The target is gamma-glutamylcyclotransferase from Pinibacter.

Target sequence: MSTCLFVYGTLRKPFPAHSMIEEYFSFVCNAQIRGVLYDEGNFPAAVPTDAQLFIQGELYKLKNDDLFVDAFAKLDKYEETQSELFVRETTTVFADNNSIKAWIYWYGKSVENLDVIESGDVVEYYNNQKNKVK

Starting nanobody, numbered sequentially along the chain: QVQLVESGGGLVQPGGSLRLSCAASGFTISDHGMSWVRQAPGEGFEWVSSIYPNGDKYDGDSAKGRFTTSRDDAKNTLYLQMSNLQPEDTGVYYCATALETDTGTFKMSWGQGTQVTVSS

Backbone model:
Amino acid sequence: MSTCLFVYGTLRKPFPAHSMIEEYFSFVCNAQIRGVLYDEGNFPAAVPTDAQLFIQGELYKLKNDDLFVDAFAKLDKYEETQSELFVRETTTVFADNNSIKAWIYWYGKSVENLDVIESGDVVEYYNNQKNKVK
Amino acid sequence: QVQLVESGGGLVQPGGSLRLSCAASGFTISDHGMSWVRQAPGEGFEWVSSIYPNGDKYDGDSAKGRFTTSRDDAKNTLYLQMSNLQPEDTGVYYCATALETDTGTFKMSWGQGTQVTVSS
């Protein structure tokens, strides 16, 4: 069971909800995953892809393995996994020439009518002032 | 009774300074990530800066080197010290945080904002 988490959206620095990550996890590095990032309007939404498209984010590791249950219970509430708004799975995370399995929250609803965030980077996207802060 | 109240905005000349305050009640600001966000006329929201419970601070590109975020835990108040203000800094400034609701979900809490106008 992985003790690493990859965050790409409102759980990233510099968003306010990042404090939930800081409480339970230590920063490892900036990293990327294979996926496509969409603008849902109120939050970014990532889906997996087999294409050569990447999402920019941050890799974290639990400060202590004993925190797993408490940390992911809180994050699952935040991401609303009971309603399948987001779905928690593991994925391959890339950092330089290395890779590791880490948890991620994939968007669980349709993206058919959503705009693509072409850079794959929500911080860059919101610094260009197109969307509200969640 | 969560409440965030921004103040300290006003009219300043280019190159001037302002200090914004955000008085919080109903929660303890040192337990949460706190952010300053601004909105220029006719534009979307722009993140300005954040401070986290551990004291770490992050600044947006437009704020880097000119603005300093701090908090006074005893007064439960967040501050933004702005210097070398330019017309492009004109807008409404909000403080914001994410708080857990009674049903266990999370929502953004915002103040009403304070107007900053930089004009000669």

All structures and outcomes described here are predicted by computation, and none has been measured in an experiment.

## Variant 1: Y58H

With Y58H, in CDR2, predicted binding is much stronger. The starting nanobody has no reliable modelled placement on the target, whereas this variant settles with His58 against the target's Lys13 and Pro14. A flat ring suits both a proline and the hydrocarbon stretch of a lysine, but tyrosine has a ring too, so these contacts do not explain the size of the gain. The variant becomes the template, the best design so far, on which further edits are made and judged.

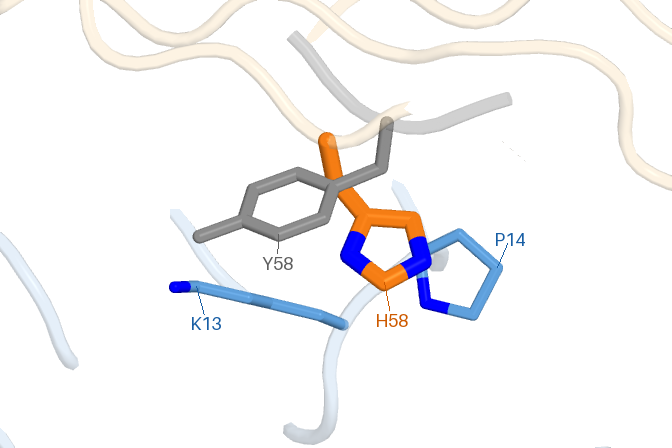
Y58H beside target Lys13 and Pro14, with the old side chain in gray, the new one in orange and target residues in blue. Only one of the repeated predictions is pictured each time, with dashes for its possible hydrogen bonds; the text counts only contacts that most of the models share.

## Variant 2: P53K

P53K, also in CDR2, leaves computed binding about the same. The binder's Pro53 rests against target Ser19. Lys53 instead makes a backbone hydrogen bond to that serine and a salt bridge with target Glu23. Charged groups give up favorable contact with water when they pair, which may be why the new bridge brings no net benefit. The template keeps proline.

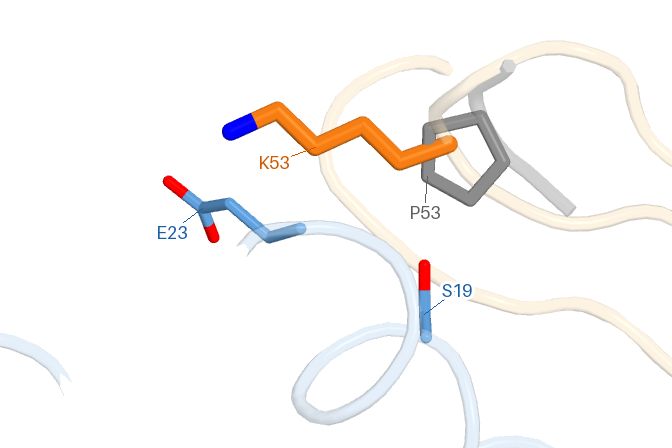
P53K with target Ser19 and Glu23.

## Variant 3: F106L

The CDR3 edit F106L is computed to be unfavorable. The binder's Phe106 touches both Met20 and Tyr78 of the target, while Leu106 retains only Tyr78. Leucine is hydrophobic too, but it is smaller and lacks a flat aromatic face, so it probably covers this surface less well. The edit is dropped.

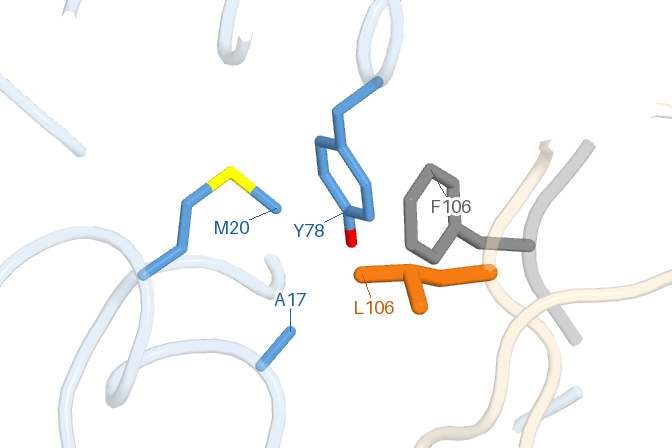
F106L with target Ala17, Met20 and Tyr78.

## Variant 4: K107I

After K107I, in CDR3, predicted affinity decreases sharply. Neither lysine nor isoleucine makes a lasting contact with the target from here, yet the binder's Tyr52 loses its packing against target Pro16. Direct contacts at position 107 cannot account for the result, though a branched hydrophobic residue might change how the loop sits. Lys107 stays.

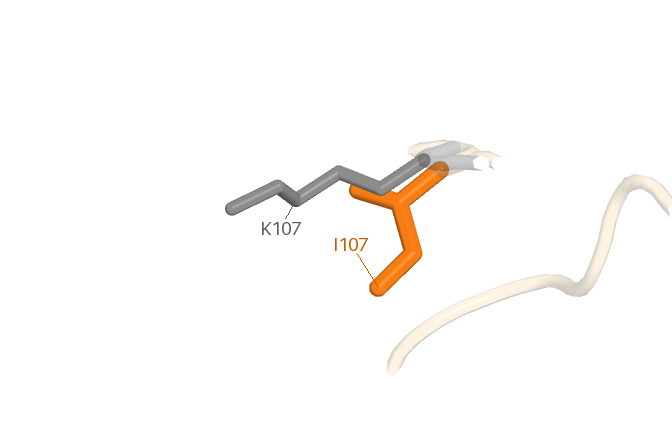
K107I, with no target residue near enough to be drawn.

## Variant 5: G33D

G33D, in CDR1, makes predicted binding far weaker. The binder's Gly33 only grazes target Pro16 and Ser19, and with aspartate in its place the complex can no longer be modelled reliably. Glycine may matter for the room it leaves, since an added carboxylate would need both space and polar partners. The template is unchanged.

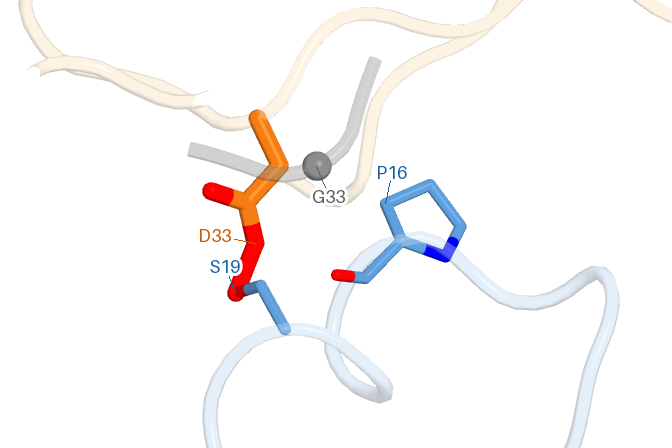
G33D with target Pro16 and Ser19.

## Variant 6: P53K, N54S and H58W

When P53K, N54S and H58W are made together in CDR2, computed binding goes up. The binder's Lys53 keeps the contact that proline had with target Ser19 and adds backbone hydrogen bonds to Ser19 and Glu22. Ser54 preserves the hydrogen bond that asparagine made to target Glu22 and adds a backbone bond to it. Trp58 lays a broader ring against target Lys13 and Pro14, the same partners histidine had.

Elsewhere, binder Gly33 gains a backbone hydrogen bond to target Ser19, and binder Gly42 gains one to target Lys130. A closer fit of CDR2 is a plausible reason for the gain, but no single edit can be credited, and P53K alone was neutral. All three are carried into the new template.

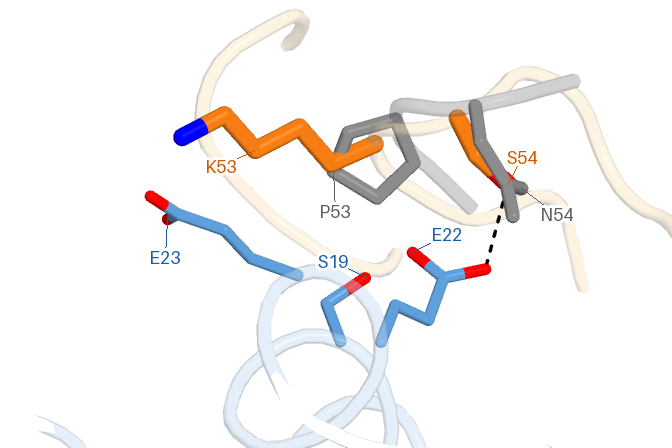
P53K and N54S with target Ser19, Glu22 and Glu23.

## Variant 7: T97A

Predicted affinity decreases with T97A, in CDR3. Threonine and alanine both just brush target Pro16, so the visible changes lie elsewhere. Binder Ala98 gains contact with Pro16, but Gly33 loses its bond to target Ser19, and binder Glu100 loses a salt bridge with target Lys77. The threonine may help to hold the neighboring loops in position, and it is retained.

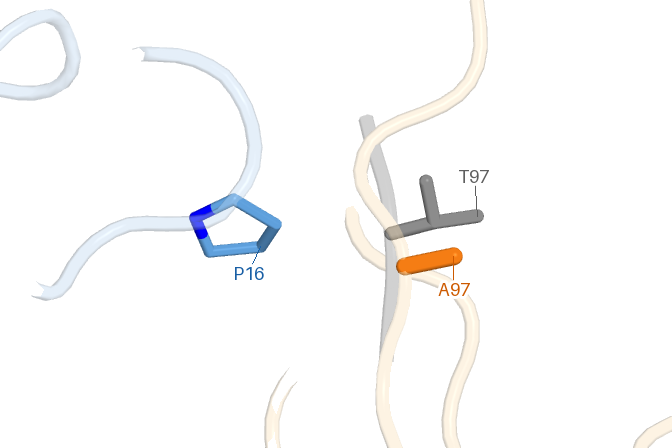
T97A with target Pro16.

## Variant 8: T97S

T97S makes no appreciable difference to computed binding. Like threonine, the binder's Ser97 lies at the very edge of contact with target Pro16. Serine keeps the hydroxyl that alanine lacks, which suggests that this group matters more than threonine's methyl. With nothing gained, the template keeps Thr97.

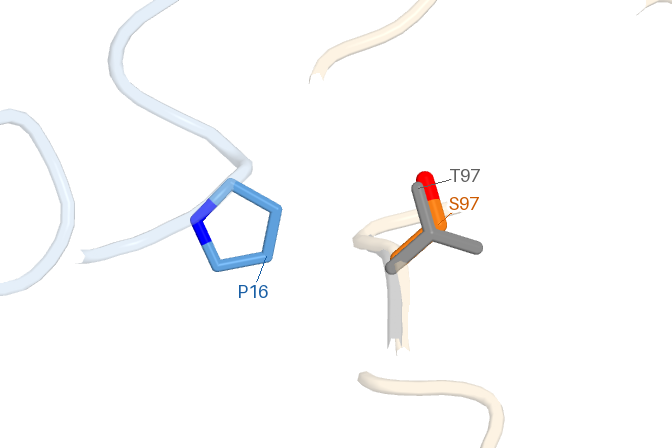
T97S with target Pro16.

## Variant 9: A98R

With A98R, in CDR3, predicted affinity increases. The binder's Ala98 reaches only target Ala17. Arg98 lies along target Thr10, Ala17 and Tyr78, and forms hydrogen bonds to Tyr78 and the backbone of Asn42. Arginine seems to suit this site because its long stem can pack while its tip donates hydrogen bonds. Although binder Phe106 loses contact with target Met20, the balance is favorable and this variant becomes the template.

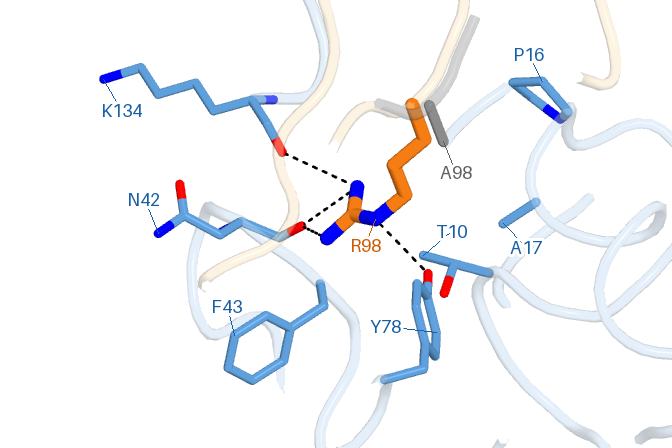
A98R with target Thr10, Pro16, Ala17, Asn42, Phe43, Tyr78 and Lys134.

## Variant 10: G33M, S35W and S54H

Combining G33M and S35W in CDR1 with S54H in CDR2 sends computed binding steeply down. In the template, binder Gly33 bonds through its backbone to target Ser19, Ser35 bonds to the backbone of target Pro14, and Ser54 bonds to target Glu22. The variant has no dependable docked arrangement. Each edit puts a larger residue at a close polar contact, so crowding is a likely cause, though the blame cannot be divided among them. None is kept.

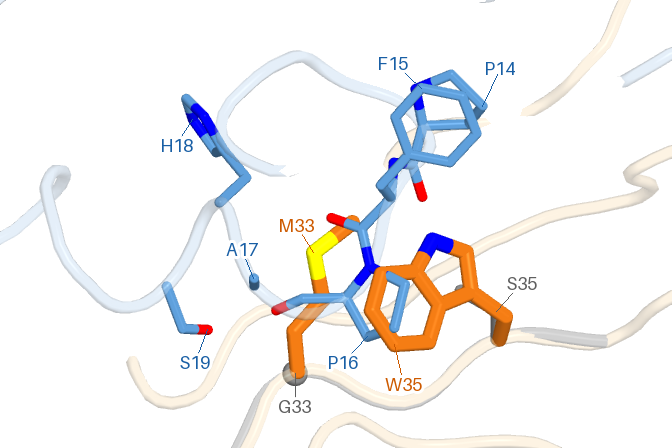
S35W and G33M laid onto the template's pose, with target Pro14, Phe15, Pro16, Ala17, His18 and Ser19.

## Variant 11: Y52N

The CDR2 edit Y52N is computed to be highly unfavorable. The binder's Tyr52 nestles among target Lys13, Pro16, His18 and Ser19 while hydrogen bonding to the backbone of Pro14 and Phe15. With asparagine, the binder's placement becomes uncertain. An amide can form hydrogen bonds, but it probably lacks the reach and surface to replace this ring. Tyr52 remains.

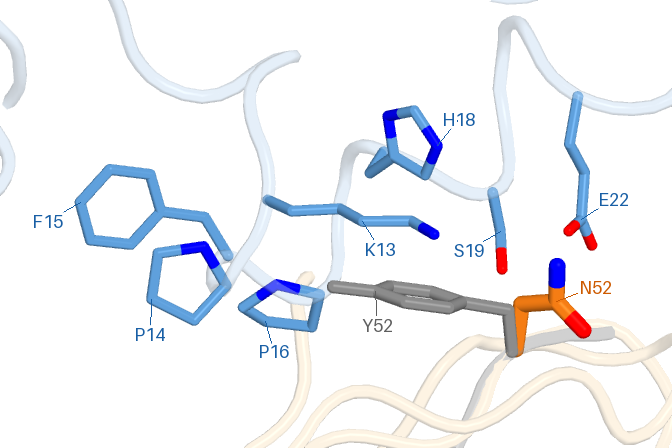
Y52N laid onto the template's pose, with target Lys13, Pro14, Phe15, Pro16, His18, Ser19 and Glu22.

## Variant 12: M108R

Predicted binding is weaker with M108R, in CDR3. The binder's Met108 fits against target Pro16, Val133 and Lys134, whereas Arg108 gives up these partners and only skims target Asn42. Binder Trp47 trades target Pro16 for Tyr126, Phe45 loses target Lys130, and Tyr52 loses its bond to the backbone of target Phe15. A positive charge is probably ill suited to a largely nonpolar spot beside a lysine. The template keeps methionine.

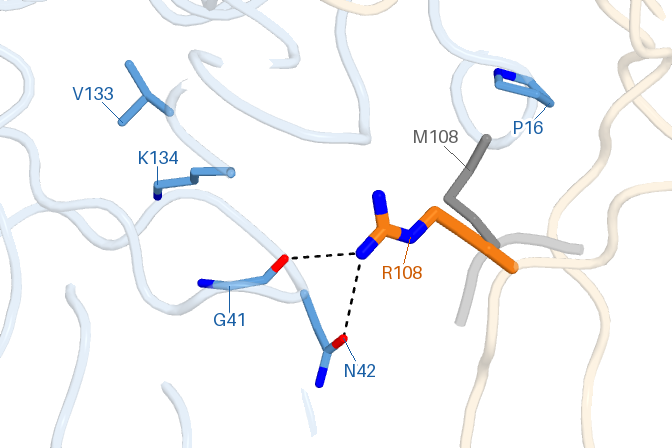
M108R with target Pro16, Gly41, Asn42, Val133 and Lys134.

## Variant 13: F106L

F106L is now made on the template that carries Arg98, and computed binding goes down. Both phenylalanine and leucine touch target Tyr78, but the salt bridge between binder Glu100 and target Lys77 disappears. Target Met20 is no longer a partner here, so its loss cannot be the general reason that leucine fares worse. The aromatic ring may fit Tyr78 better and steady CDR3. Phe106 stays.

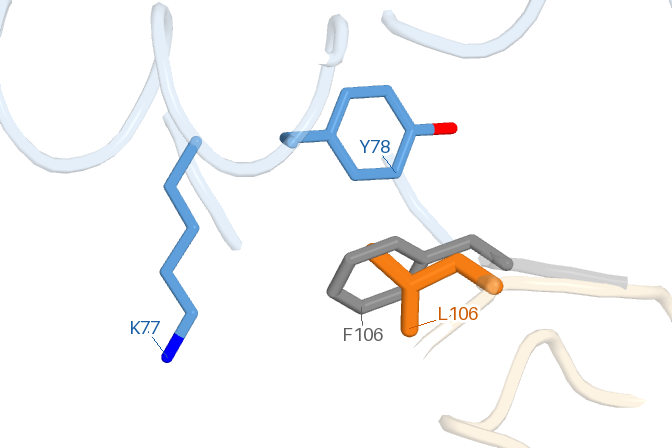
F106L with target Lys77 and Tyr78.

## Variant 14: K53R, S54G and T97H

With K53R and S54G in CDR2 and T97H in CDR3, predicted affinity decreases greatly. The binder's Arg53 keeps the backbone bond to target Ser19 and adds a backbone bond to Glu22 and a salt bridge with Glu23. Gly54 retains only the backbone bond to target Glu22, and His97, like threonine, hardly meets target Pro16.

Binder Asp56 shifts onto target Glu22 and loses its salt bridge with Lys13, while Arg98 loses its bond to the backbone of target Asn42. Removing the hydroxyls at 54 and 97 could contribute, but the edits are not separated. All three are discarded.

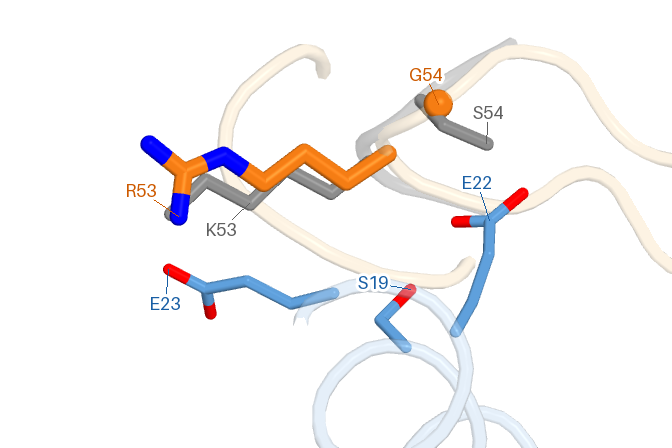
K53R and S54G with target Ser19, Glu22 and Glu23.

## Variant 15: D56T

Computed binding is essentially unchanged by D56T, in CDR2. The binder's Asp56 pairs with target Lys13 but sits near the like charge of target Glu22. Thr56 gives up the salt bridge and instead touches Glu22 and hydrogen bonds to it. Binder Gly33, Trp47 and Tyr52 also lose contacts with target Ser19, Pro16 and Lys13, respectively. Gains and losses appear to cancel, and the template keeps aspartate.

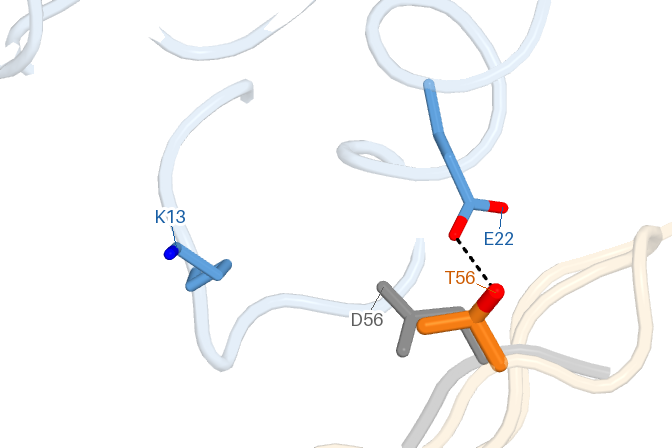
D56T with target Lys13 and Glu22.

## Variant 16: R98L

R98L, in CDR3, weakens predicted binding. The binder's Leu98 still touches target Ala17 and Tyr78, but it misses Thr10 and cannot make arginine's hydrogen bonds to Asn42 and Tyr78. Binder Phe106 gains contact with target Met20 and Lys77, while Gln39 loses its bond to the backbone of target Lys130. As with alanine, nonpolar contact alone seems to fall short at this site. Arg98 is retained.

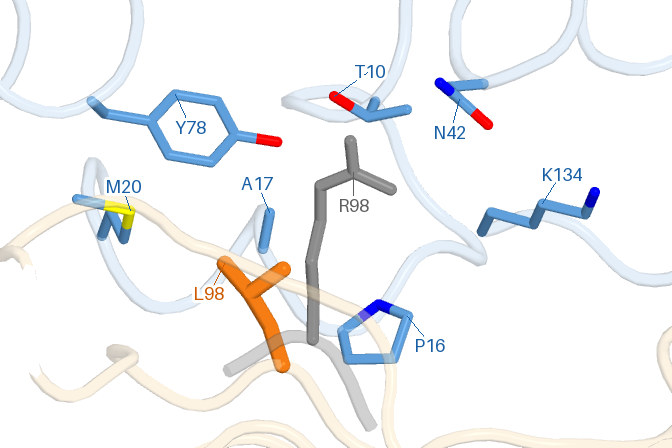
R98L with target Thr10, Pro16, Ala17, Met20, Asn42, Tyr78 and Lys134.

## The resulting design

The best design overall is variant 9, which differs from the start by P53K, N54S, Y58W and A98R. Its interface is modelled with confidence, and its predicted binding is far stronger than that of the starting nanobody.

Final sequence: QVQLVESGGGLVQPGGSLRLSCAASGFTISDHGMSWVRQAPGEGFEWVSSIYKSGDKWDGDSAKGRFTTSRDDAKNTLYLQMSNLQPEDTGVYYCATRLETDTGTFKMSWGQGTQVTVSS

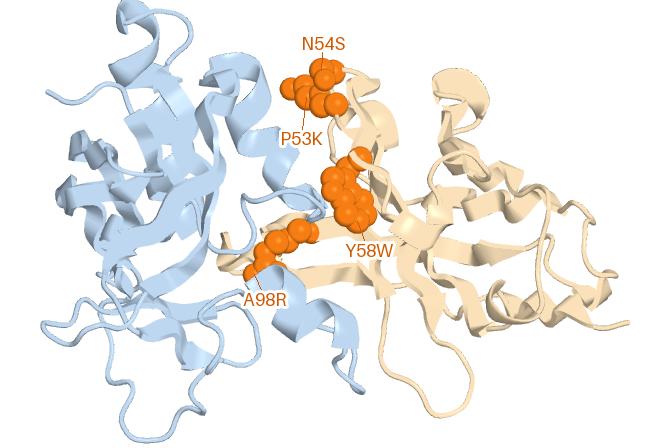
The whole final complex, with the target in pale blue, the binder in pale orange and the side chains that differ from the start as orange spheres.

## What the predictions favor

Along the target's stretch from Lys13 to Glu22, the predictions favor rings backed by small polar residues. The binder's Tyr52 is central, combining packing with bonds to the target backbone, and tryptophan or histidine at 58 covers target Lys13 and Pro14. Glycine at 33 and serines at 35 and 54 make close hydrogen bonds, and are best kept small. Positions 53 and 56 are more tolerant, and a salt bridge from either is no guarantee of stronger predicted binding.

Around target Tyr78, the models prefer a long hydrogen bond donor, arginine, at binder position 98 and an aromatic ring at 106, with Glu100 pairing with target Lys77. Position 108 favors nonpolar methionine over arginine. The binder's framework residues Gln39, Phe45, Trp47, Tyr94 and Trp110 meet the target's C-terminal stretch, although no edit tests them.

The changes to avoid are charge or bulk at 33, a short side chain at 52, leucine at 98 or 106, and positive charge at 108. Even positions with little or no target contact need care: the predictions favor a small hydroxyl-bearing residue at 97 and lysine over isoleucine at 107.